# A nanobody against the single-stranded DNA-binding protein from Clostridia

## The aromatic patch and the starting design

The most distinctive residue of this site is a phenylalanine on a helix of the target, the single-stranded DNA-binding protein from Clostridia. A tyrosine one turn along the same helix and a phenylalanine from a nearby loop complete an aromatic patch, with charged and polar residues around it. Structures and outcomes alike are computed, not measured: a prediction model builds each complex, and designs are ranked by how well it rates their interfaces.

Target sequence: MFVNKVVILGRLTKDPELRVTQNNVPVTSFTVAVNRRFDKDNADFISCIAWRKTAEFVAKYFNKGDMISLAGSLQTGKYEKDGQVHYTTDVNVEEVYFTGSKTETTEIEKHNDIDADMSGFMPMPNDDDLPF

Starting nanobody: QVQLQESGGGLVQAGGSLRLSCAASRSIDSFMATNWYRQPPGMQRELVATIFFNGRTKYADSVKGRFTISRDRARNTVYLQMNSLKPEDTGVYYCNAERYPYAGTDPYDYWGQGTQVTVSS

Predicted structure:
């Protein structure tokens, strides 16, 4: 049994760019700025990696400054450059939820934004055969 | 299941204006994007305008400065304001909504029935 789960809500620091690996796999790397709960003058900058259809989704719909809500797992790695080992930690993105429109947020936000415009528990699209 | 219903089409003289409406049976906040497409007579359907979940918009070059896409969340309606209409704007206009069950899946596309716009010389 193991648990490796990260949930973050924050803003993209740059427009995400979609790349394709040597094996023709879509990937995008992006950074999410997350304000600290009791110190909003400081933010954490969280490196995130999305793959395949998730990468295409993020690159298609999200831009610099957009709020993004996501869940994933911490993934550690390393690489060598010029004889030096560099250690990395990234969030491997598993789920992405969108949050409300920045332009329209002054109108009624009908969702309780625990962090997202996702109604109920995230997987709620009505064409997934939800009974209602 | 999302149902989309277009309205507001009709016959108009060149230089005139029309506003198309696309009413949704579900909250438009659940759409990652809402699009207007048009199909000119004898031609393939083409994208005209998009409004994204975050409020950003994009337009085909042929309509920039003349058309404006917008939304009214309280009425679950997306609009296309079409000004300075030209005969080449004639076609059937379709509303399309892109909705995802989850990020990382294929989108589910919903289409309306279309509304005819005819611009006479």
């Amino acid at each position: 049994m193991f648990v490796n789960k990260v949930v973050i809500l924050g803003r993209l620091t740059k427009d995400p760019e979609l790349r394709v690996t040597q094996n023709n796999v879509p990937v995008t790397s992006f950074t999410v700025a997350v304000n600290r709960r009791f110190d909003k003058d400081n933010a954490d900058f969280i490196s995130c990696i999305a793959w395949r259809k998730t990468a295409e989704f993020v690159a298609k719909y999200f831009n610099k400054g957009d709020m993004i809500s996501l869940a994933g797992s911490l993934q550690t790695g390393k690489y060598e450059k010029d004889g030096q080992v560099h250690y990395t930690t990234d969030v491997n993105v598993e789920e992405v939820y969108f949050t409300g429109s920045k332009t329209e947020t002054t109108e009624i936000e009908k969702h309780n934004d625990i962090d997202a415009d996702m109604s109920g528990f995230m997987p709620m699209p009505n064409d997934d055969d939800l009974p209602f | 299941q999302v149902q989309l219903q277009e309205s507001g089409g009709g016959l108009v003289q060149a230089g005139g204006s029309l506003r198309l409406s696309c009413a949704a049976s579900r909250s438009i906040d659940s759409f990652m994007a809402t699009n207007w497409y048009r199909q000119p007579p004898g031609m393939q359907r083409e994208l005209v305008a998009t409004i994204f979940f975050n409020g950003r918009t994009k337009y085909a070059d042929s309509v920039k400065g003349r058309f404006t896409i917008s939304r009214d969340r309280a009425r679950n309606t997306v609009y296309l304001q079409m000004n300075s209409l030209k005969p080449e704007d004639t076609g059937v206009y379709y509303c399309n909504a892109e909705r995802y069950p989850y990020a990382g899946t294929d989108p589910y596309d919903y289409w309306g029935q279309g509304t005819q716009v005819t611009v006479s010389s």

Residues are counted sequentially along each chain. The patch is F57, Y61 and F98 of the target. In the starting design, M32 in CDR1 lies against all three, F53 in CDR2 covers Y61, F62 and F98, and Y100 in CDR3 reaches F57 and Y61. Around this greasy centre, the binder's R56 pairs with target D66, its E98 with K60, and its D106 with K53.

## CDR1 and the tip of CDR3

The first mutant carries F to Y at position 31 (CDR1) and Y to V at position 102 (CDR3). It ranks level with the starting design, which stays the best design so far. Residue 31 only grazes target F98, before and after. Y102 rests on target P123, and V102 loses that contact, so this edge contact probably contributes little.

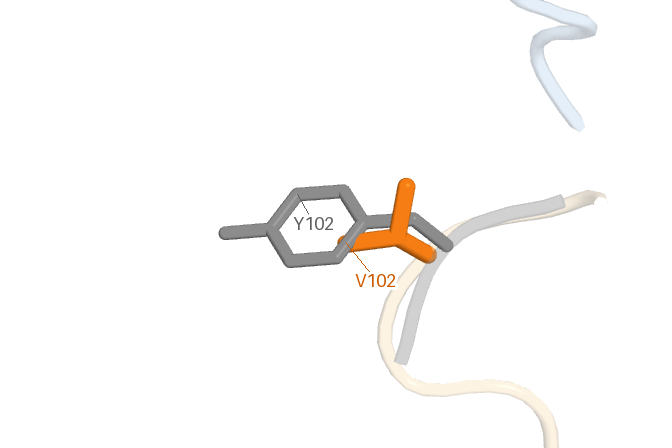
Y to V at position 102, with the old side chain in gray and the new one in orange; no target residue, which would be blue, is close enough to be drawn. Dashes in these pictures mark polar contacts in a single prediction; the text goes by what most predictions agree on, which may be fewer bonds.

The next mutant combines R to K at position 26, M to A at position 32, G to A at position 104 and Y to E at position 110. It also ranks about the same, and the starting design is kept. The smaller A32 still touches Y61 and F98 but loses F57, while A104 gains F57 and V96. The salt bridge from D106 to K53 disappears. Gains and losses may cancel here, but the four mutations can't be separated.

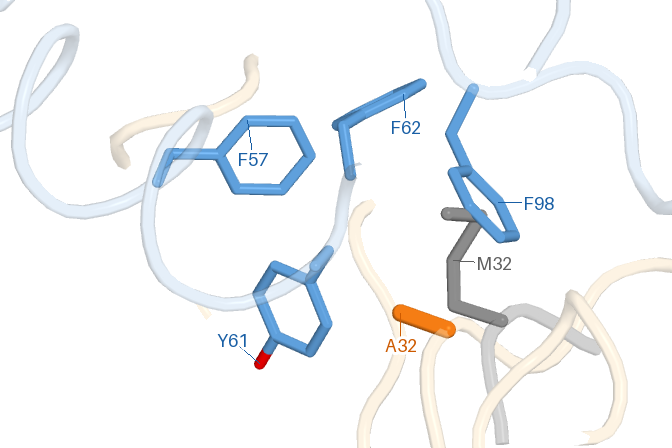
M to A at position 32, near target residues F57, Y61, F62 and F98.

## R56 and the centre of CDR1

This mutant has R to S at position 56 (CDR2) and Y to M at position 102. It ranks far lower and is dropped. In the best design so far, R56 forms a salt bridge with target D66 and hydrogen bonds to N63 and the backbone of K64. The model finds no reliable placement for the mutant, so there are no new contacts to compare. Serine is short and uncharged and can't replace the salt bridge, which is a likely reason, though M102 changes too.

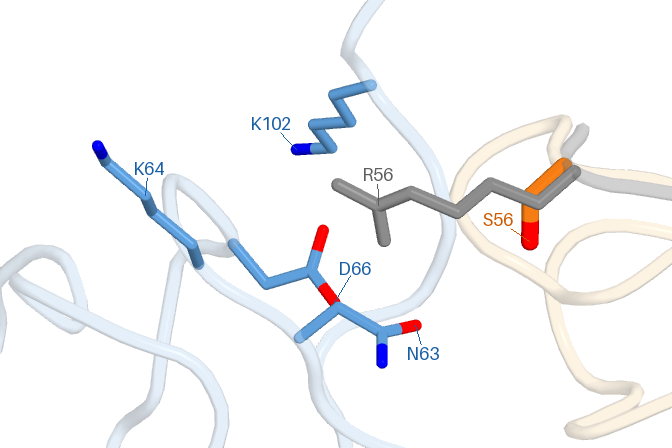
R to S at position 56, near target residues N63, K64, D66 and K102.

Next come M to W at position 32 and D to N at position 106. The mutant ranks far lower, again without a trustworthy pose, and the best design so far is unchanged. M32 sits on F57, Y61 and F98, and D106 pairs with K53. Tryptophan may be too bulky for the centre of the patch, and asparagine has no charge to offer K53; the result doesn't say which matters more.

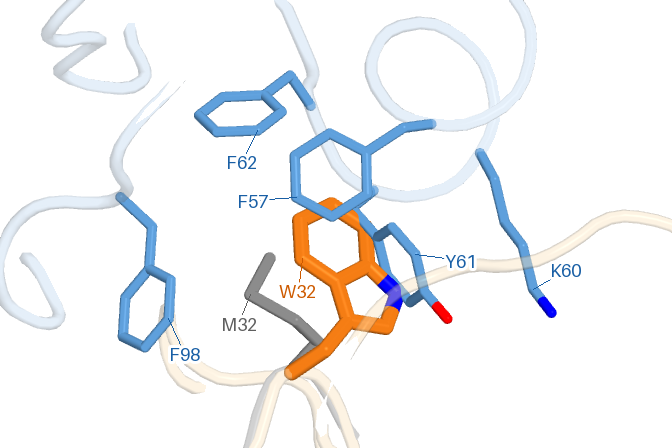
M to W at position 32, laid onto the earlier design's pose, near target residues F57, K60, Y61, F62 and F98.

## The tip of CDR2 and the CDR3 loop

Four mutations come together here: S to I at position 30, F to W at position 53, A to F at position 103 and T to V at position 105. The mutant is predicted to bind more tightly and becomes the best design so far, with all four carried forward. W53 still covers F62 and F98, now also meets D66 and S101, and its side chain hydrogen-bonds to the backbone of Y61. F103 loses the contacts A103 had with F57 and V96, and V105 has no steady contact. Tryptophan's large ring, which can also hydrogen-bond, is a plausible source of the gain, but no mutant isolates it.

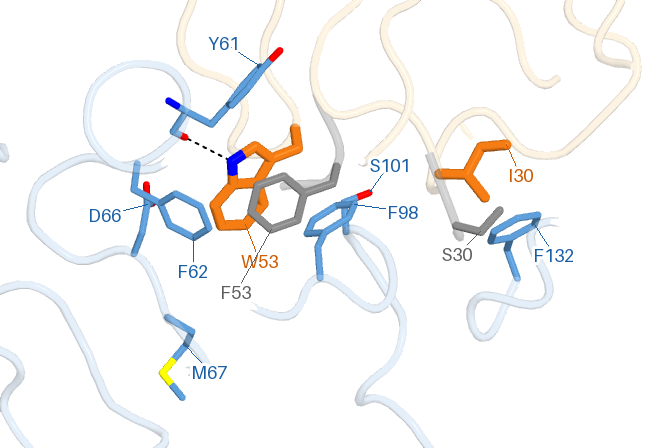
F to W at position 53 and S to I at position 30, near target residues Y61, F62, D66, M67, F98, S101 and F132.

On this new background, a mutant takes D to S at position 29, Y to Q at position 100, Y to K at position 102 and F to S at position 103. It ranks about the same and isn't carried forward. Y100 lies on F57 and F98 and hydrogen-bonds to the backbone of V96; Q100 keeps F57 and bonds to the backbones of both V96 and F98. S29 loses D29's hydrogen bonds to S101, and K102 loses a contact with P125. V105 meanwhile settles against K53, T54 and F57. The polar glutamine seems able to stand in for tyrosine, at least in this company.

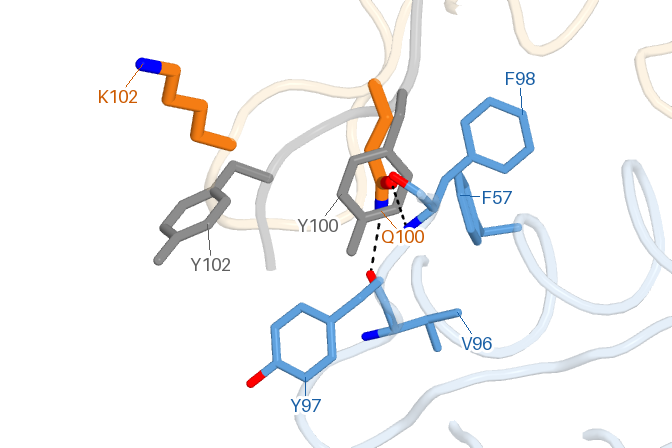
Y to Q at position 100 and Y to K at position 102, with the old binder laid onto the new pose, near target residues F57, V96, Y97 and F98.

The following mutant pairs Y to Q at position 100 with P to V at position 107. It ranks higher and is the new best design so far, keeping both mutations. Q100 makes the same contacts as in the previous mutant, and V105 again lies on K53, T54 and F57. What is new is V107, which rests on F57 and Y61 where P107 touched nothing steadily. A greasy side chain on this aromatic pair is a reasonable explanation, though the two mutations aren't tested apart.

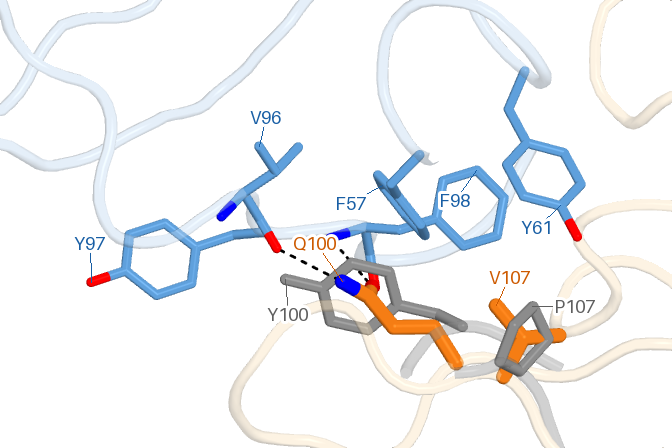
Y to Q at position 100 and P to V at position 107, with the old binder laid onto the new pose, near target residues F57, Y61, V96, Y97 and F98.

## The CDR2 base, F52 and R56

This mutant has F to L at position 52 and R to Y at position 56. It is predicted to bind more weakly, and the best design so far stands. L52 still lies on Y61. Y56 leans on N63 and H111 but loses the hydrogen bond that R56 makes to N63, and that lost polar contact may explain the drop. New contacts from framework residues R71 and R73 to E104 don't make up for it.

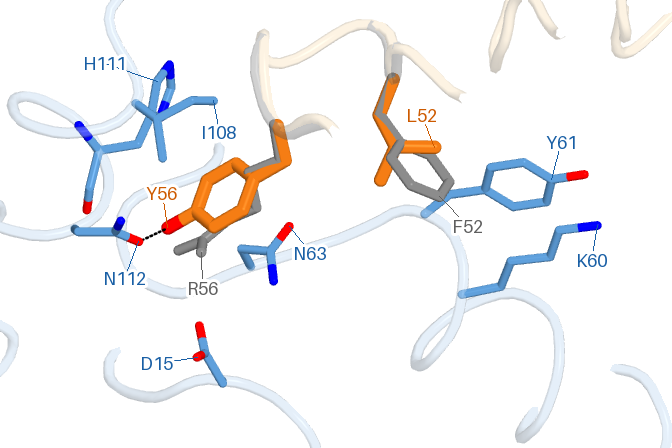
R to Y at position 56 and F to L at position 52, with the old binder laid onto the new pose, near target residues D15, K60, Y61, N63, I108, H111 and N112.

Position 52 changes again, F to D, together with G to F at position 104. The mutant ranks far lower and is set aside. F52 rests on Y61, while D52 only brushes N63. R56 gains a salt bridge with D66, but N54 loses its hydrogen bond to N63. A charged side chain can't replace an aromatic one against Y61, which probably costs a good deal; F104, which finds no steady contact, may add to the loss.

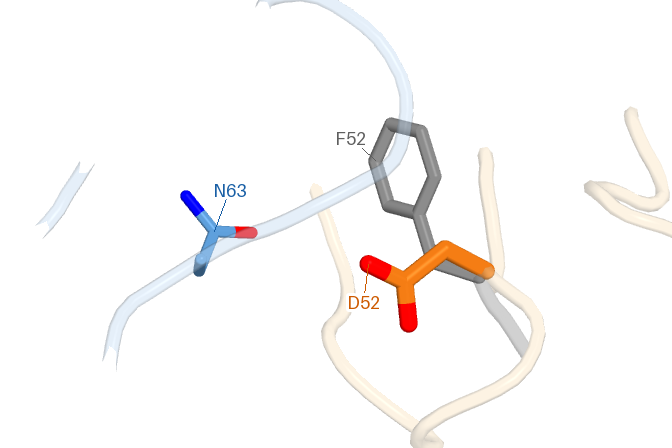
F to D at position 52, with the old binder laid onto the new pose, near target residue N63.

## CDR1 from position 29 to position 34

The next mutant has M to L at position 32 and D to N at position 109. It ranks higher, and both mutations join the best design so far. L32 keeps F57, Y61 and F98 and gives up only F62, while residue 109 has no steady target contact in either form. R56 gains a hydrogen bond to the backbone of K60. The contacts at position 32 hardly change, so they don't clearly explain the gain.

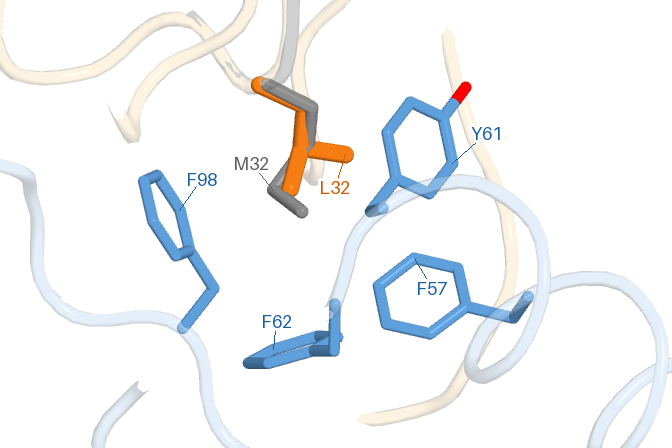
M to L at position 32, near target residues F57, Y61, F62 and F98.

Then come D to Y at position 29, N to T at position 54, F to L at position 103 and V to Q at position 105. The mutant ranks far lower and is dropped. Y29 loses the hydrogen bonds from D29 to S101, T54 loses those from N54 to N63 and D66, and L103 leaves Y97. Q105 gives up K53 and T54 but gains E95 and V96. The loss of several polar contacts at once is a likely cause, but no single mutation can be blamed.

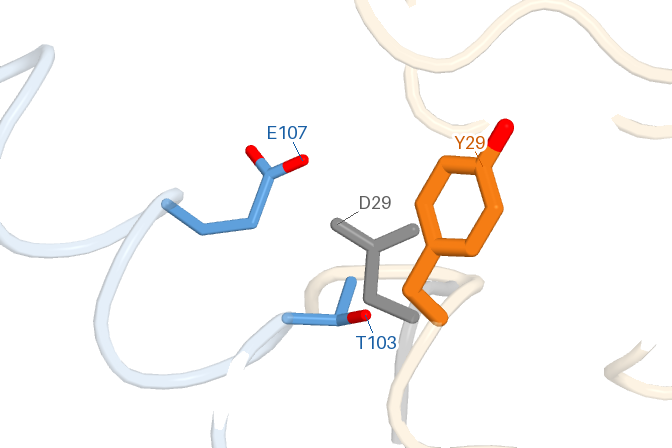
D to Y at position 29, with the old binder laid onto the new pose, near target residues T103 and E107.

Position 29 is tried again, D to S, with K to E at position 58. This mutant ranks level with the best design so far, which is kept. S29 loses all of D29's hydrogen bonds to S101 and only skims the loop, and residue 58 touches nothing steadily. The bonds from D29 therefore look dispensable in the model, so their loss alone is unlikely to explain the previous result.

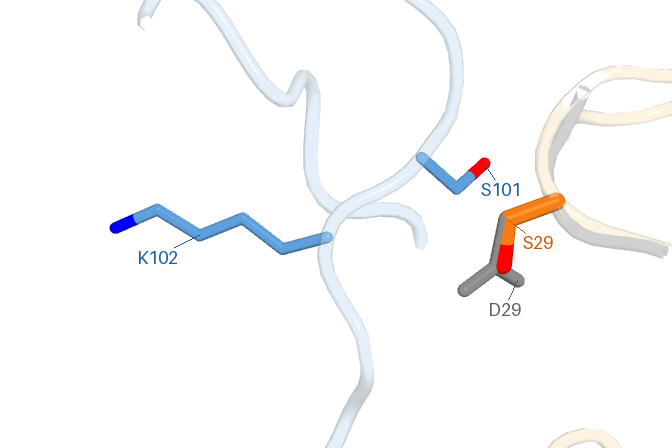
D to S at position 29, with the old binder laid onto the new pose, near target residues S101 and K102.

Two neighbours change next: L to M at position 32 and A to L at position 33. The mutant ranks far lower and is rejected. M32 meets the same three aromatics as L32, and L33 gains contact with Y61, yet F52 loses Y61 and R56 loses the backbone of K60. Methionine at 32 already served in an earlier best design, so suspicion falls on L33, whose extra size may crowd its surroundings.

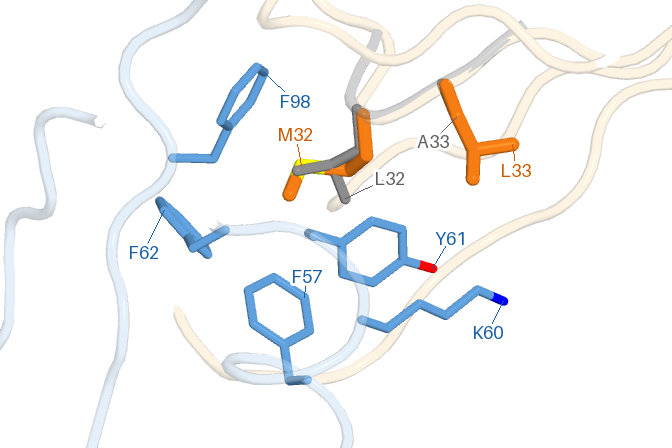
L to M at position 32 and A to L at position 33, near target residues F57, K60, Y61, F62 and F98.

The next mutant combines I to V at position 30 with L to F at position 32. It too ranks far lower, leaving the best design so far in place. F32 touches F57, Y61 and F98 and adds F62, while V30 loses a faint contact with F98. A backbone bond between D29 and S101 also goes, but that contact already looks dispensable. The contacts don't explain so large a fall.

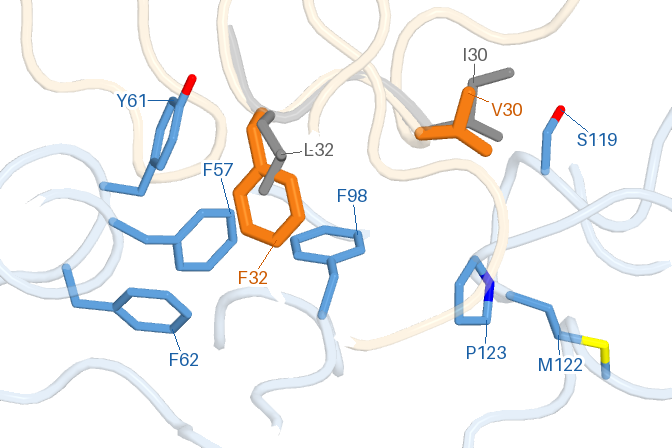
L to F at position 32 and I to V at position 30, with the old binder laid onto the new pose, near target residues F57, Y61, F62, F98, S119, M122 and P123.

A broader mutant carries L to V at position 32, A to W at position 33, E to A at position 98 and V to L at position 105. It ranks far lower, with no dependable pose, and isn't kept. E98 forms a salt bridge with K60 and a hydrogen bond to Y61, and alanine can do neither. W33 is also much larger than A33. Either could contribute, and the mutant can't tell them apart.

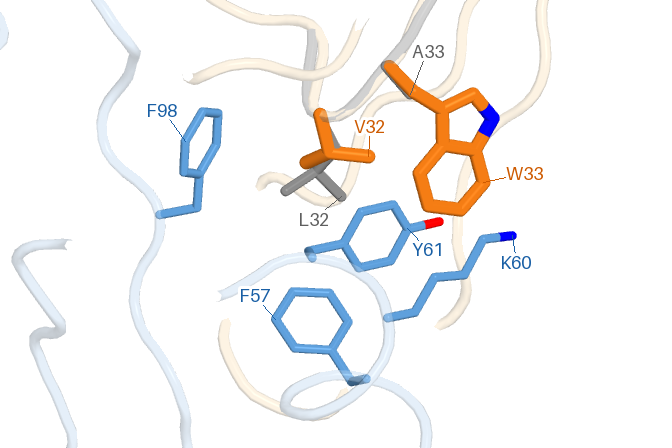
L to V at position 32 and A to W at position 33, laid onto the earlier design's pose, near target residues F57, K60, Y61 and F98.

Now F to L at position 31 is paired with V to I at position 107. The ranking is essentially unchanged, and the best design so far stays. L31 grazes F98 just as F31 does, and I107 rests on F57 and Y61 just as V107 does. Valine and isoleucine are similar greasy side chains, which fits the even result.

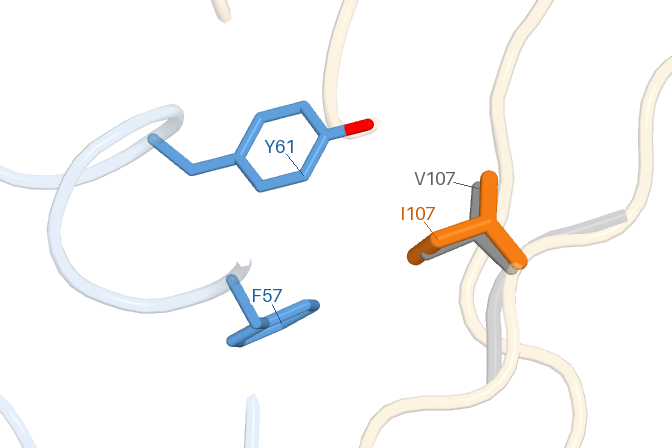
V to I at position 107, with the old binder laid onto the new pose, near target residues F57 and Y61.

Another mutant has A to F at position 33 and F to P at position 52. It ranks far lower, the model can't place it with confidence, and it is dropped. F52 lies on K60 and Y61, and A33 only just reaches Y61. Proline lacks the aromatic ring of F52, and F33 adds bulk beside it; either may be at fault.

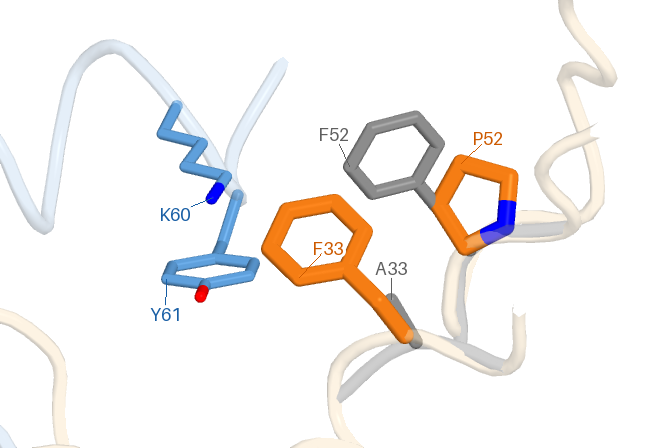
A to F at position 33 and F to P at position 52, laid onto the earlier design's pose, near target residues K60 and Y61.

T to I at position 34 and F to S at position 103 make up the next mutant. It ranks about the same, so the best design so far is retained. Residue 34 has no steady target contact in either form. S103 loses F103's contact with Y97, and R56 loses its bond to the backbone of K60. Neither contact seems essential to the prediction.

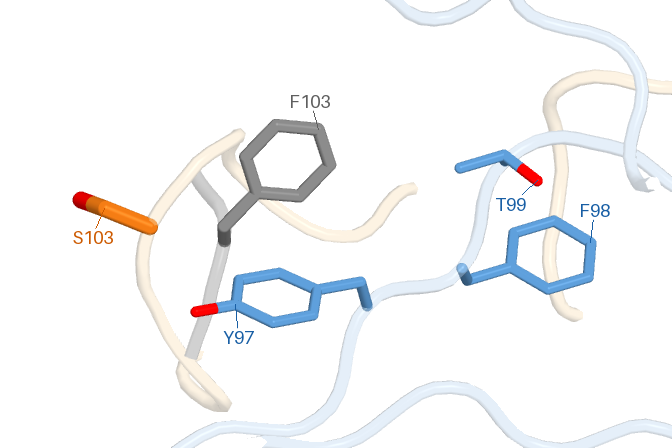
F to S at position 103, near target residues Y97, F98 and T99.

## The final design

The best design overall is the one reached with L32 and N109. Relative to the start it carries I30, L32, W53, Q100, F103, V105, V107 and N109, and it ranks far higher. Its predicted interface is confident.

Final nanobody: QVQLQESGGGLVQAGGSLRLSCAASRSIDIFLATNWYRQPPGMQRELVATIFWNGRTKYADSVKGRFTISRDRARNTVYLQMNSLKPEDTGVYYCNAERQPYFGVDVYNYWGQGTQVTVSS

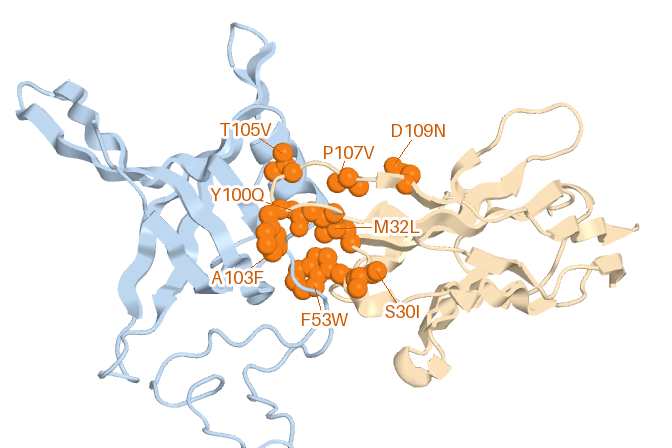
The whole final complex, with the target in pale blue, the binder in pale orange, and the side chains that differ from the start as orange spheres.

## What this target wants from a binder

The predictions favor a greasy centre over F57, Y61 and F98, ringed by a few well-placed polar contacts. At position 32, a medium-sized, flexible or branched aliphatic side chain does best: leucine is in the final design and methionine serves before it. Tryptophan, phenylalanine and valine there all appear in mutants that fall far, though always with other mutations. Alanine ranks level in its one trial.

Position 33 appears to need a small residue. Leucine, tryptophan and phenylalanine each coincide with a large drop, never alone, so the pattern is suggestive, not proven. Position 52 favors phenylalanine against Y61; leucine, aspartate and proline all come with losses. Tryptophan at 53 and valine at 107 arrive with gains, and isoleucine at 107 holds level.

Among the polar positions, R56 looks most worth keeping, facing N63 and, in some poses, D66: both serine and tyrosine there coincide with weaker predictions. E98 suits K60 by charge, but its only replacement comes in a mutant with three other mutations. N54 likewise bonds to N63 and D66 and is changed only in a crowded mutant. D106 matches K53 by charge, yet one mutant loses that bridge without losing rank.

Some positions are forgiving. Serine replaces D29 or F103 without a clear change, position 31 accepts tyrosine or leucine, and glutamine works at 100 through hydrogen bonds to the target's backbone. What the predictions advise against is bulk at 33, charge at 52, and giving up the arginine at 56.